Nanobody variants against the PpiC domain of SurA

The target is the PpiC domain of the chaperone SurA from Alcanivorax borkumensis: VTQYHVRHVLIKADALTSAEQAQQRAIRLHDEVAAGKRQFKETAAEFSDDPGSARNGGELGWVNKGEMVPEFEQVMLNTPVGELSPVFESQFGWHFLRVDD

We start from this nanobody, numbered sequentially along its chain: EVQLVESGGGLVQPGGSLRLSCAASGFTVSSYDMGWFRQAPGQEREFVAWISSRGGTTYYSDSAKGRFTISRDNAKNTVYLQMNSLKPEDTGVYFCAKLDDGPSLSISGLSWGQGTQVTVSS

This is the structural model for those sequences.
Amino acid sequence: VTQYHVRHVLIKADALTSAEQAQQRAIRLHDEVAAGKRQFKETAAEFSDDPGSARNGGELGWVNKGEMVPEFEQVMLNTPVGELSPVFESQFGWHFLRVDD
Amino acid sequence: EVQLVESGGGLVQPGGSLRLSCAASGFTVSSYDMGWFRQAPGQEREFVAWISSRGGTTYYSDSAKGRFTISRDNAKNTVYLQMNSLKPEDTGVYFCAKLDDGPSLSISGLSWGQGTQVTVSS
Repeated sequence: VTQYHVRHVLIKADALTSAEQAQQRAIRLHDEVAAGKRQFKETAAEFSDDPGSARNGGELGWVNKGEMVPEFEQVMLNTPVGELSPVFESQFGWHFLRVDD
Repeated sequence: EVQLVESGGGLVQPGGSLRLSCAASGFTVSSYDMGWFRQAPGQEREFVAWISSRGGTTYYSDSAKGRFTISRDNAKNTVYLQMNSLKPEDTGVYFCAKLDDGPSLSISGLSWGQGTQVTVSS
């Protein structure tokens, strides 16, 4: 059974941040991580709106296939280990992820 | 109080069709990602179909593609699963699921109905 060690960053829209502004913020942070200007774990800790993972560098732990909802799982399965995913949307806002193992 | 009530299950012959309904209360179906999972006896619950709140993007398992269609009717606050060309391996309890408000994208963050039995048998 294959497990995935995954981290993510979530940027939510709210009363002060439109969906478009949240998307652009996620893209900026994504591009900065991809360029090495920020570390993924620090970016999650400072900016991620997912309180369950932000303090642990975006850590979601080891997940089995089928444990994540389809929109997340599709991105996770298509992202090579060690690479940064594209920015993608969920019900909560805008994400990017990295599969560490 | 969030409630999900599935209906429309039953006994059907192979090749037949069923339409499952998930009537929602306590929330608006158009605001949440929702879908269908199924569980055969002795097996783990498995993904069948999913519809996103944003844009209405649909996702299907490999076994469901081409045979099943998920849709929603916002006026009736209901999500449907149209199942065609049913096979014995489709037998199981079908559960409606709603992604909760928390930011978790794990299936542990879903709310579930009680399920409706689908049996495909000659």

The structures and binding effects we discuss are all computed predictions, and none has been measured.

1. We begin with D101V and I107E, both in CDR3, and predicted affinity falls sharply. In the starting design, Asp101 only grazes target Phe92, while Ile107 rests against target Glu67 and makes a backbone-to-backbone hydrogen bond with it. A glutamate there could be repelled by Glu67, but the variant cannot be placed reliably on the target, so that remains an inference. The starting design stays the current lead.

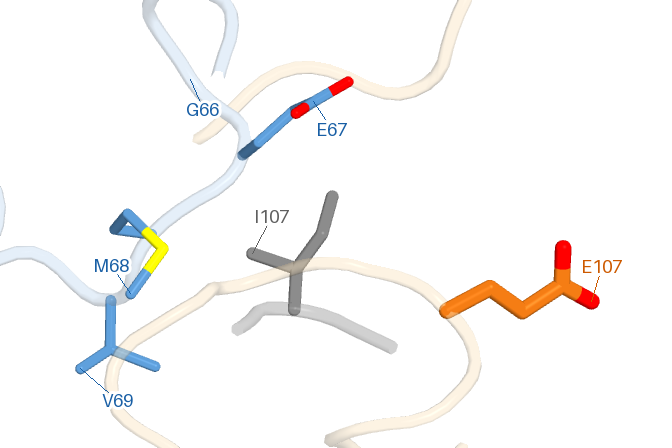
I107E laid onto the earlier design's pose near target Glu67 and Met68, with the old side chain gray, the new one orange and target residues blue. In every panel, a dashed line is a polar contact in that particular model; some don't hold up in repeat predictions, and the text doesn't count them.

2. With D33E and I107T, predicted affinity again falls a long way. Asp33 in CDR1 contacts target Gln91, including through a backbone hydrogen bond, but lies close to the negative charge of target Glu71. Glutamate keeps that mismatch, while threonine makes binder position 107 more polar. Either could hurt, and we have no trustworthy pose to help us choose.

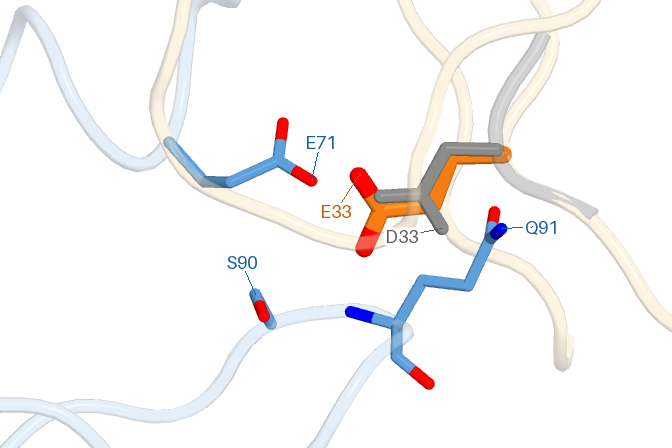
D33E superimposed on the earlier design's pose, with target Glu71, Ser90 and Gln91.

3. Pairing S104Y with I107T makes predicted affinity fall. Ser104 in CDR3 has only a glancing contact with target Phe92, and where the much larger tyrosine would sit is uncertain. I107T has now appeared in two losing variants, which casts suspicion on it without isolating its effect.

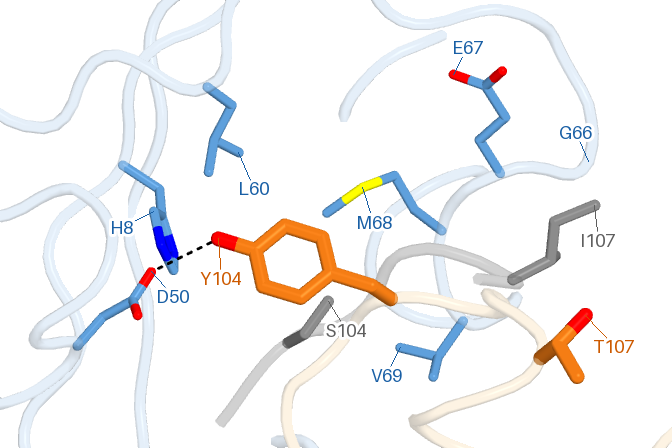
S104Y and I107T, with target residues including His8, Asp50, Glu67 and Met68.

4. Next come D33Q and G102I, and predicted affinity falls. Glutamine removes the binder's charge near target Glu71, which we might expect to help. But Gly102 in CDR3, which brushes target Phe92, becomes a branched residue that may restrict the loop. The modelled complex is too uncertain to assign the loss.

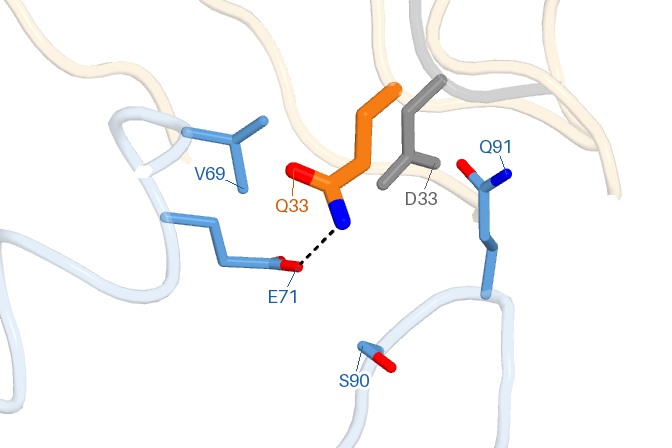
D33Q beside target Val69, Glu71, Ser90 and Gln91.

5. S53N and P103V leave predicted affinity about level. In CDR2, Asn53 hardly reaches target Gln91, just like the serine it replaces. In CDR3, Val103 trades proline's contact with target Pro51 for Leu10, Asp50 and Phe92. Binder Arg54 gains a salt bridge to target Glu71 and contact with Ser90. Against that, binder Trp50 loses its hydrogen bond to target Glu71 and its contact with Val69, and binder Asp33 stops packing against target Gln91. Gains and losses seem to cancel, and we keep the starting design.

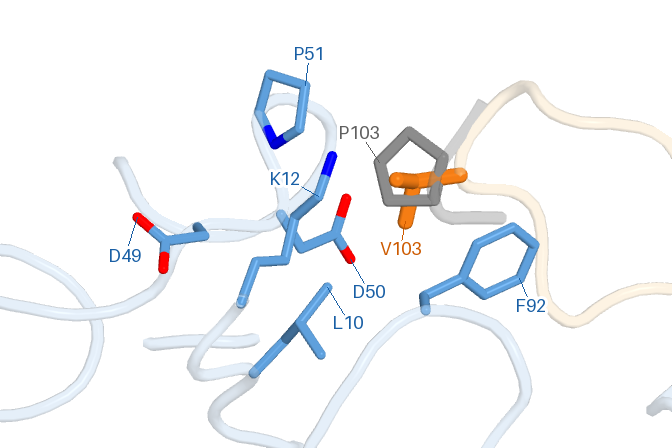
P103V among target Leu10, Asp50, Pro51 and Phe92.

6. This step combines D33S and G109N, and predicted affinity rises. Ser33 keeps the backbone hydrogen bond to target Gln91 and now also hydrogen-bonds to Glu71. A small hydroxyl donor plausibly suits that carboxylate better than another acid does, and may fit where the longer glutamine did not. In CDR3, Asn109 just reaches target Phe92, where glycine had no steady contact, and binder Tyr32 settles against target Gln91. The serine offers the clearer explanation, though we cannot separate the edits. Both enter the current lead.

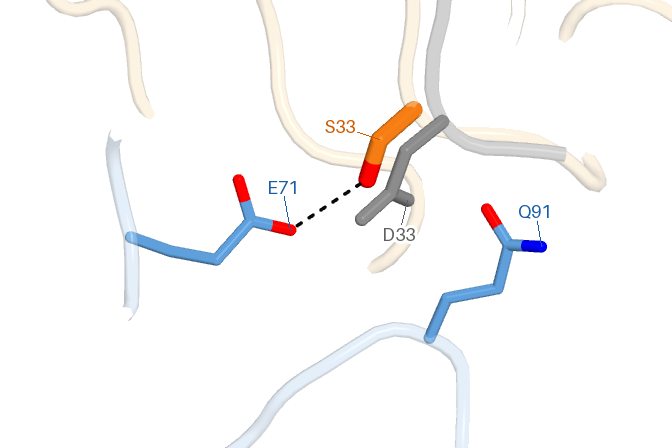
D33S with target Glu71 and Gln91.

7. With L105Y and I107D, we see a large fall in predicted affinity. Leu105 in CDR3 nestles among target Val69, Phe72, Ser90, Phe92 and His95, and its backbone hydrogen-bonds to that of Val69. Tyrosine may be too big for this mostly hydrophobic pocket. Meanwhile, aspartate puts an acid where Ile107 lay against target Glu67 and Met68. No dependable pose emerges to check either idea.

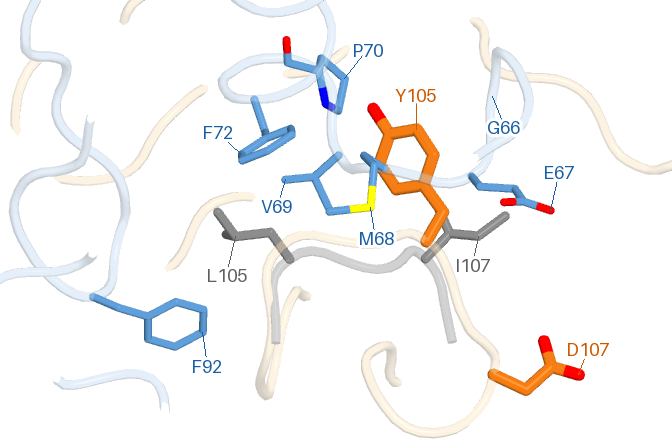
L105Y and I107D laid onto the earlier design's pose, with target Glu67, Val69, Phe72 and Phe92.

8. We turn to S31H and L99H, for which predicted affinity falls steeply. Ser31 in CDR1 is peripheral, only skimming target Gln91. Leu99 in CDR3 lies against target Gln91 and Phe92 and makes a backbone hydrogen bond to Gln91. Replacing that leucine with a polar ring looks the likelier cause, although the new contacts are unresolved.

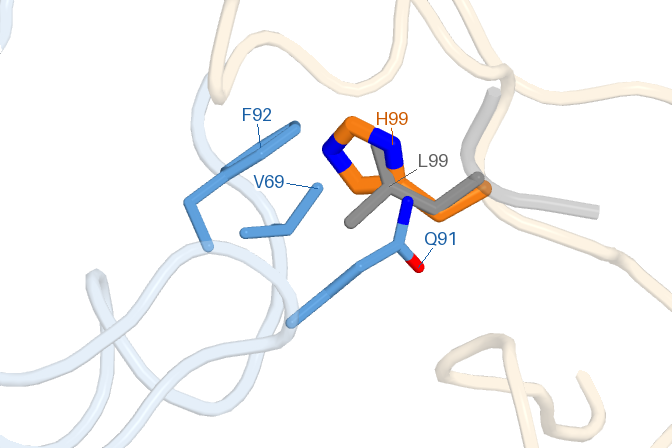
L99H near target Val69, Gln91 and Phe92.

9. L99P together with P103F also brings a large fall in predicted affinity. Proline has no backbone NH and constrains the chain, so it could disturb the way binder position 99 meets target Gln91. Phenylalanine replaces the proline that touched target Pro51, but without a reliable complex we cannot judge its part.

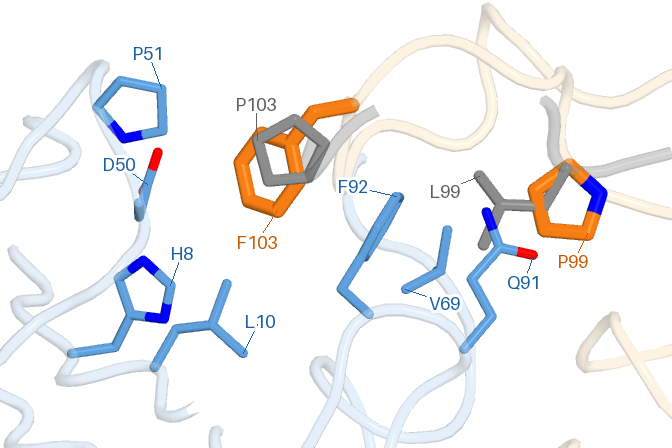
L99P and P103F, with target Asp50, Pro51, Gln91 and Phe92.

10. The edits here are Y59F and D100Y, and predicted affinity falls heavily. Tyr59 in CDR2 lies along target Pro70, Glu71 and Gln74, and Asp100 in CDR3 makes a backbone hydrogen bond to target Gln91. The first edit removes only a hydroxyl, whereas the second adds a bulky ring. That makes D100Y the more suspect, though the variant's binding geometry is uncertain.

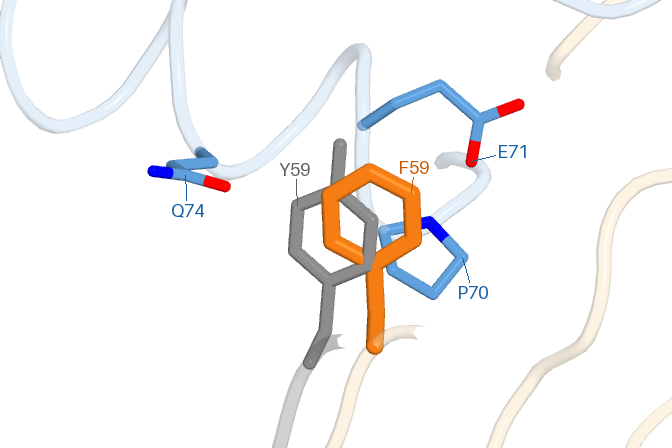
Y59F alongside target Pro70, Glu71 and Gln74.

11. Now take P103Y and S106N, both in CDR3: predicted affinity rises. Tyr103 keeps the contact with target Pro51 and extends over Asp50 and Gly52. Ser106 scarcely engaged the target, but Asn106 hydrogen-bonds to target Glu67 and leans on Met68. Binder Gly102 also gains a backbone hydrogen bond to target Lys12. The broad ring and the longer amide both seem to reach surface that was underused, and we carry both into the current lead.

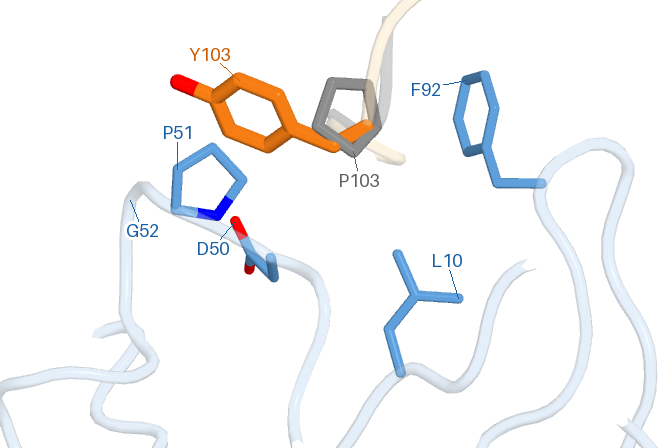
P103Y with target Asp50, Pro51 and Gly52.

12. After W50L and S104Y, predicted affinity falls sharply. The binder's Trp50, in CDR2, covers target Val69, Pro70 and Glu71 and hydrogen-bonds to Glu71. Leucine has less surface and no side-chain donor, so it probably cannot do that job. However, the pose is unsettled, and S104Y was also in a losing pair at step 3, so it may share the blame.

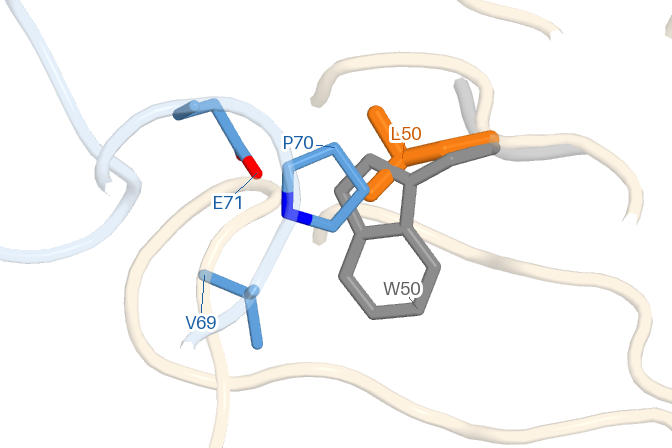
W50L superimposed on the earlier design's pose, with target Val69, Pro70 and Glu71.

13. S53H and I107V give a rise in predicted affinity. Where Ser53 only brushed target Gln91, the histidine ring lies against Glu89, Ser90 and Gln91. Val107 preserves isoleucine's backbone hydrogen bond to target Glu67 and its packing with Glu67 and Met68. The added contacts point toward histidine as the source of the gain, though it is not tested alone. Both edits join the current lead.

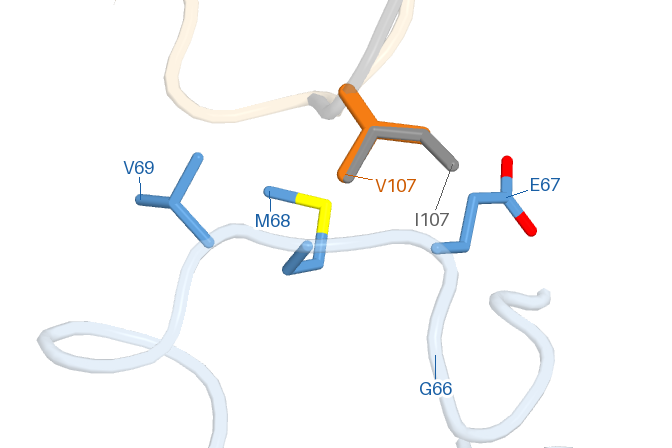
I107V next to target Gly66, Glu67, Met68 and Val69.

14. When we combine Y59F with V107Y, predicted affinity falls. Phe59 keeps tyrosine's contacts with target Pro70, Glu71 and Gln74. Tyr107 retains valine's interactions and adds target Gly66, Val69 and Pro70. The contacts do not explain this loss, and we see that touching more of the target need not improve the prediction.

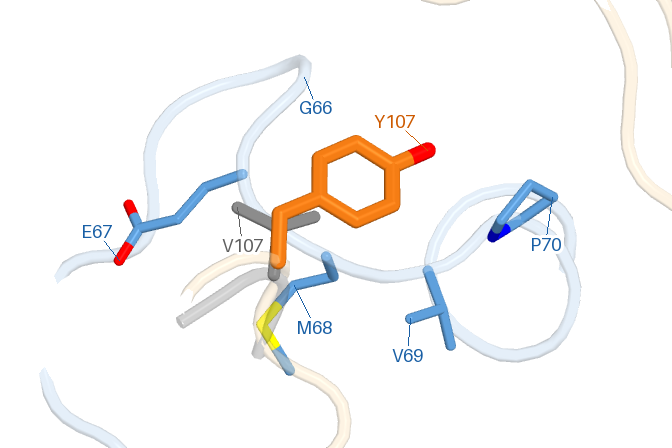
V107Y with the target stretch from Gly66 to Pro70.

15. With H53S and L99G, predicted affinity falls far below that of the current lead. Ser53 still meets target Gln91 but gives up Glu89 and Ser90. Gly99 loses the hydrogen bond to target Gln91 and the packing with Phe92, leaving only a faint touch on Gln91. Elsewhere, binder Tyr103 exchanges target Asp50 for Phe92 and a hydrogen bond to Lys12, while binder Trp50 and Leu105 lose packing with target Glu71 and Ser90, respectively. Since earlier leads tolerated Ser53, the missing leucine probably matters more.

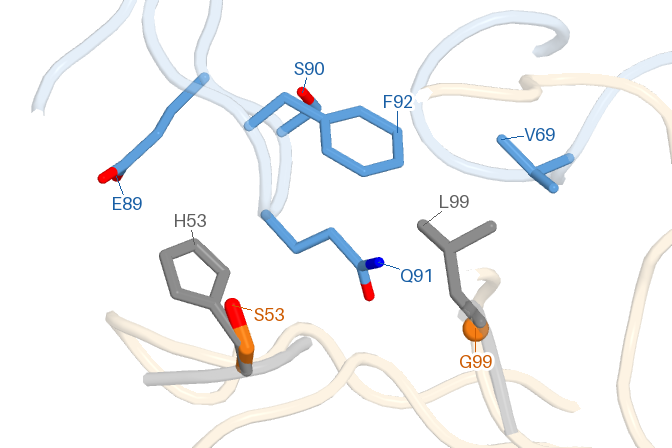
H53S and L99G, with target Glu89, Ser90, Gln91 and Phe92.

16. Y59R and Y103L produce a steep fall in predicted affinity. Each removes an aromatic ring from the binder, one from target Pro70, Glu71 and Gln74, the other from target Asp50 and Pro51. Such rings often stack well on proline, and arginine and leucine may be poor substitutes, though we cannot place this variant with confidence. Neither edit is kept.

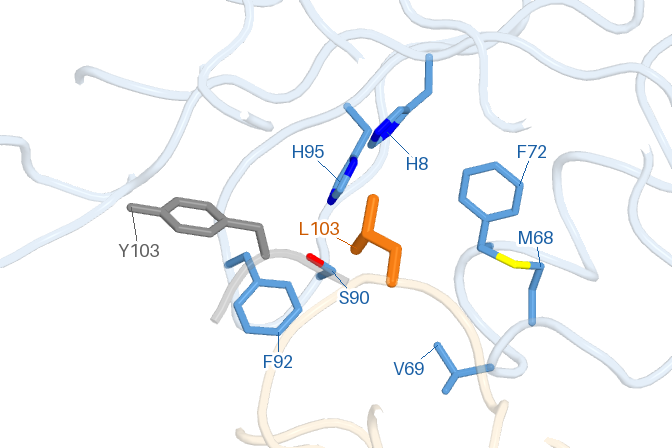
Y103L laid onto the earlier design's pose, with target residues including His8, Met68, Phe92 and His95.

Our best design is therefore the one from step 13, carrying D33S, S53H, P103Y, S106N, I107V and G109N. Its predicted affinity is far above that of the start, and its interface is modelled with confidence.

Here is its sequence: EVQLVESGGGLVQPGGSLRLSCAASGFTVSSYSMGWFRQAPGQEREFVAWISHRGGTTYYSDSAKGRFTISRDNAKNTVYLQMNSLKPEDTGVYFCAKLDDGYSLNVSNLSWGQGTQVTVSS

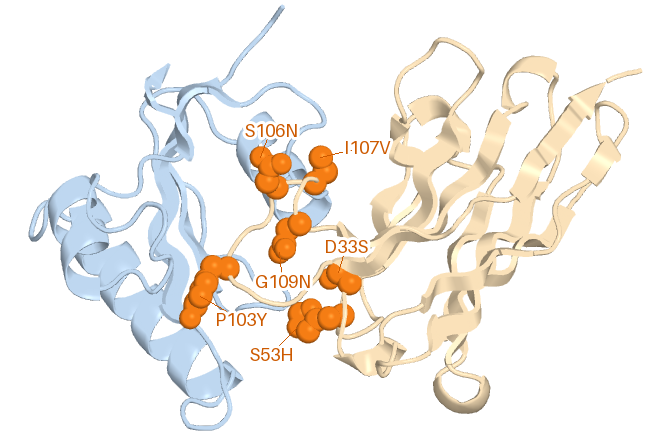
The whole final complex, with the target pale blue, the binder pale orange and the side chains that differ from the start as orange spheres.

So what does this target want from a binder? Because edits came in pairs, the preferences at single positions are inferences. In CDR3, the predictions favor leucine at 105 for the pocket around target Val69, Phe72 and Phe92, and leucine at 99 against target Gln91 and Phe92. They favor tyrosine at 103 over target Pro51, with asparagine at 106 and a compact hydrophobic valine or isoleucine at 107 along target Glu67 and Met68. Backbone hydrogen bonds at binder positions 99, 100, 105 and 107 hold this loop to the target.

Outside CDR3, the predictions favor a small hydrogen-bond donor at 33 and tryptophan at 50, both facing target Glu71. The binder's aromatic Trp50, Tyr59 and framework Phe47 gather around target Pro70. Binder His53 covers target Glu89 to Gln91, and binder Arg54 forms a salt bridge with Glu89, although neither Phe47 nor Arg54 was varied.

The predictions argue against acids at binder positions 33 and 107, near the target's glutamates, and against tyrosine at 100, 104, 105 or 107. They also disfavor replacing the binder's Leu99 or giving up its aromatic rings at 50, 59 and 103.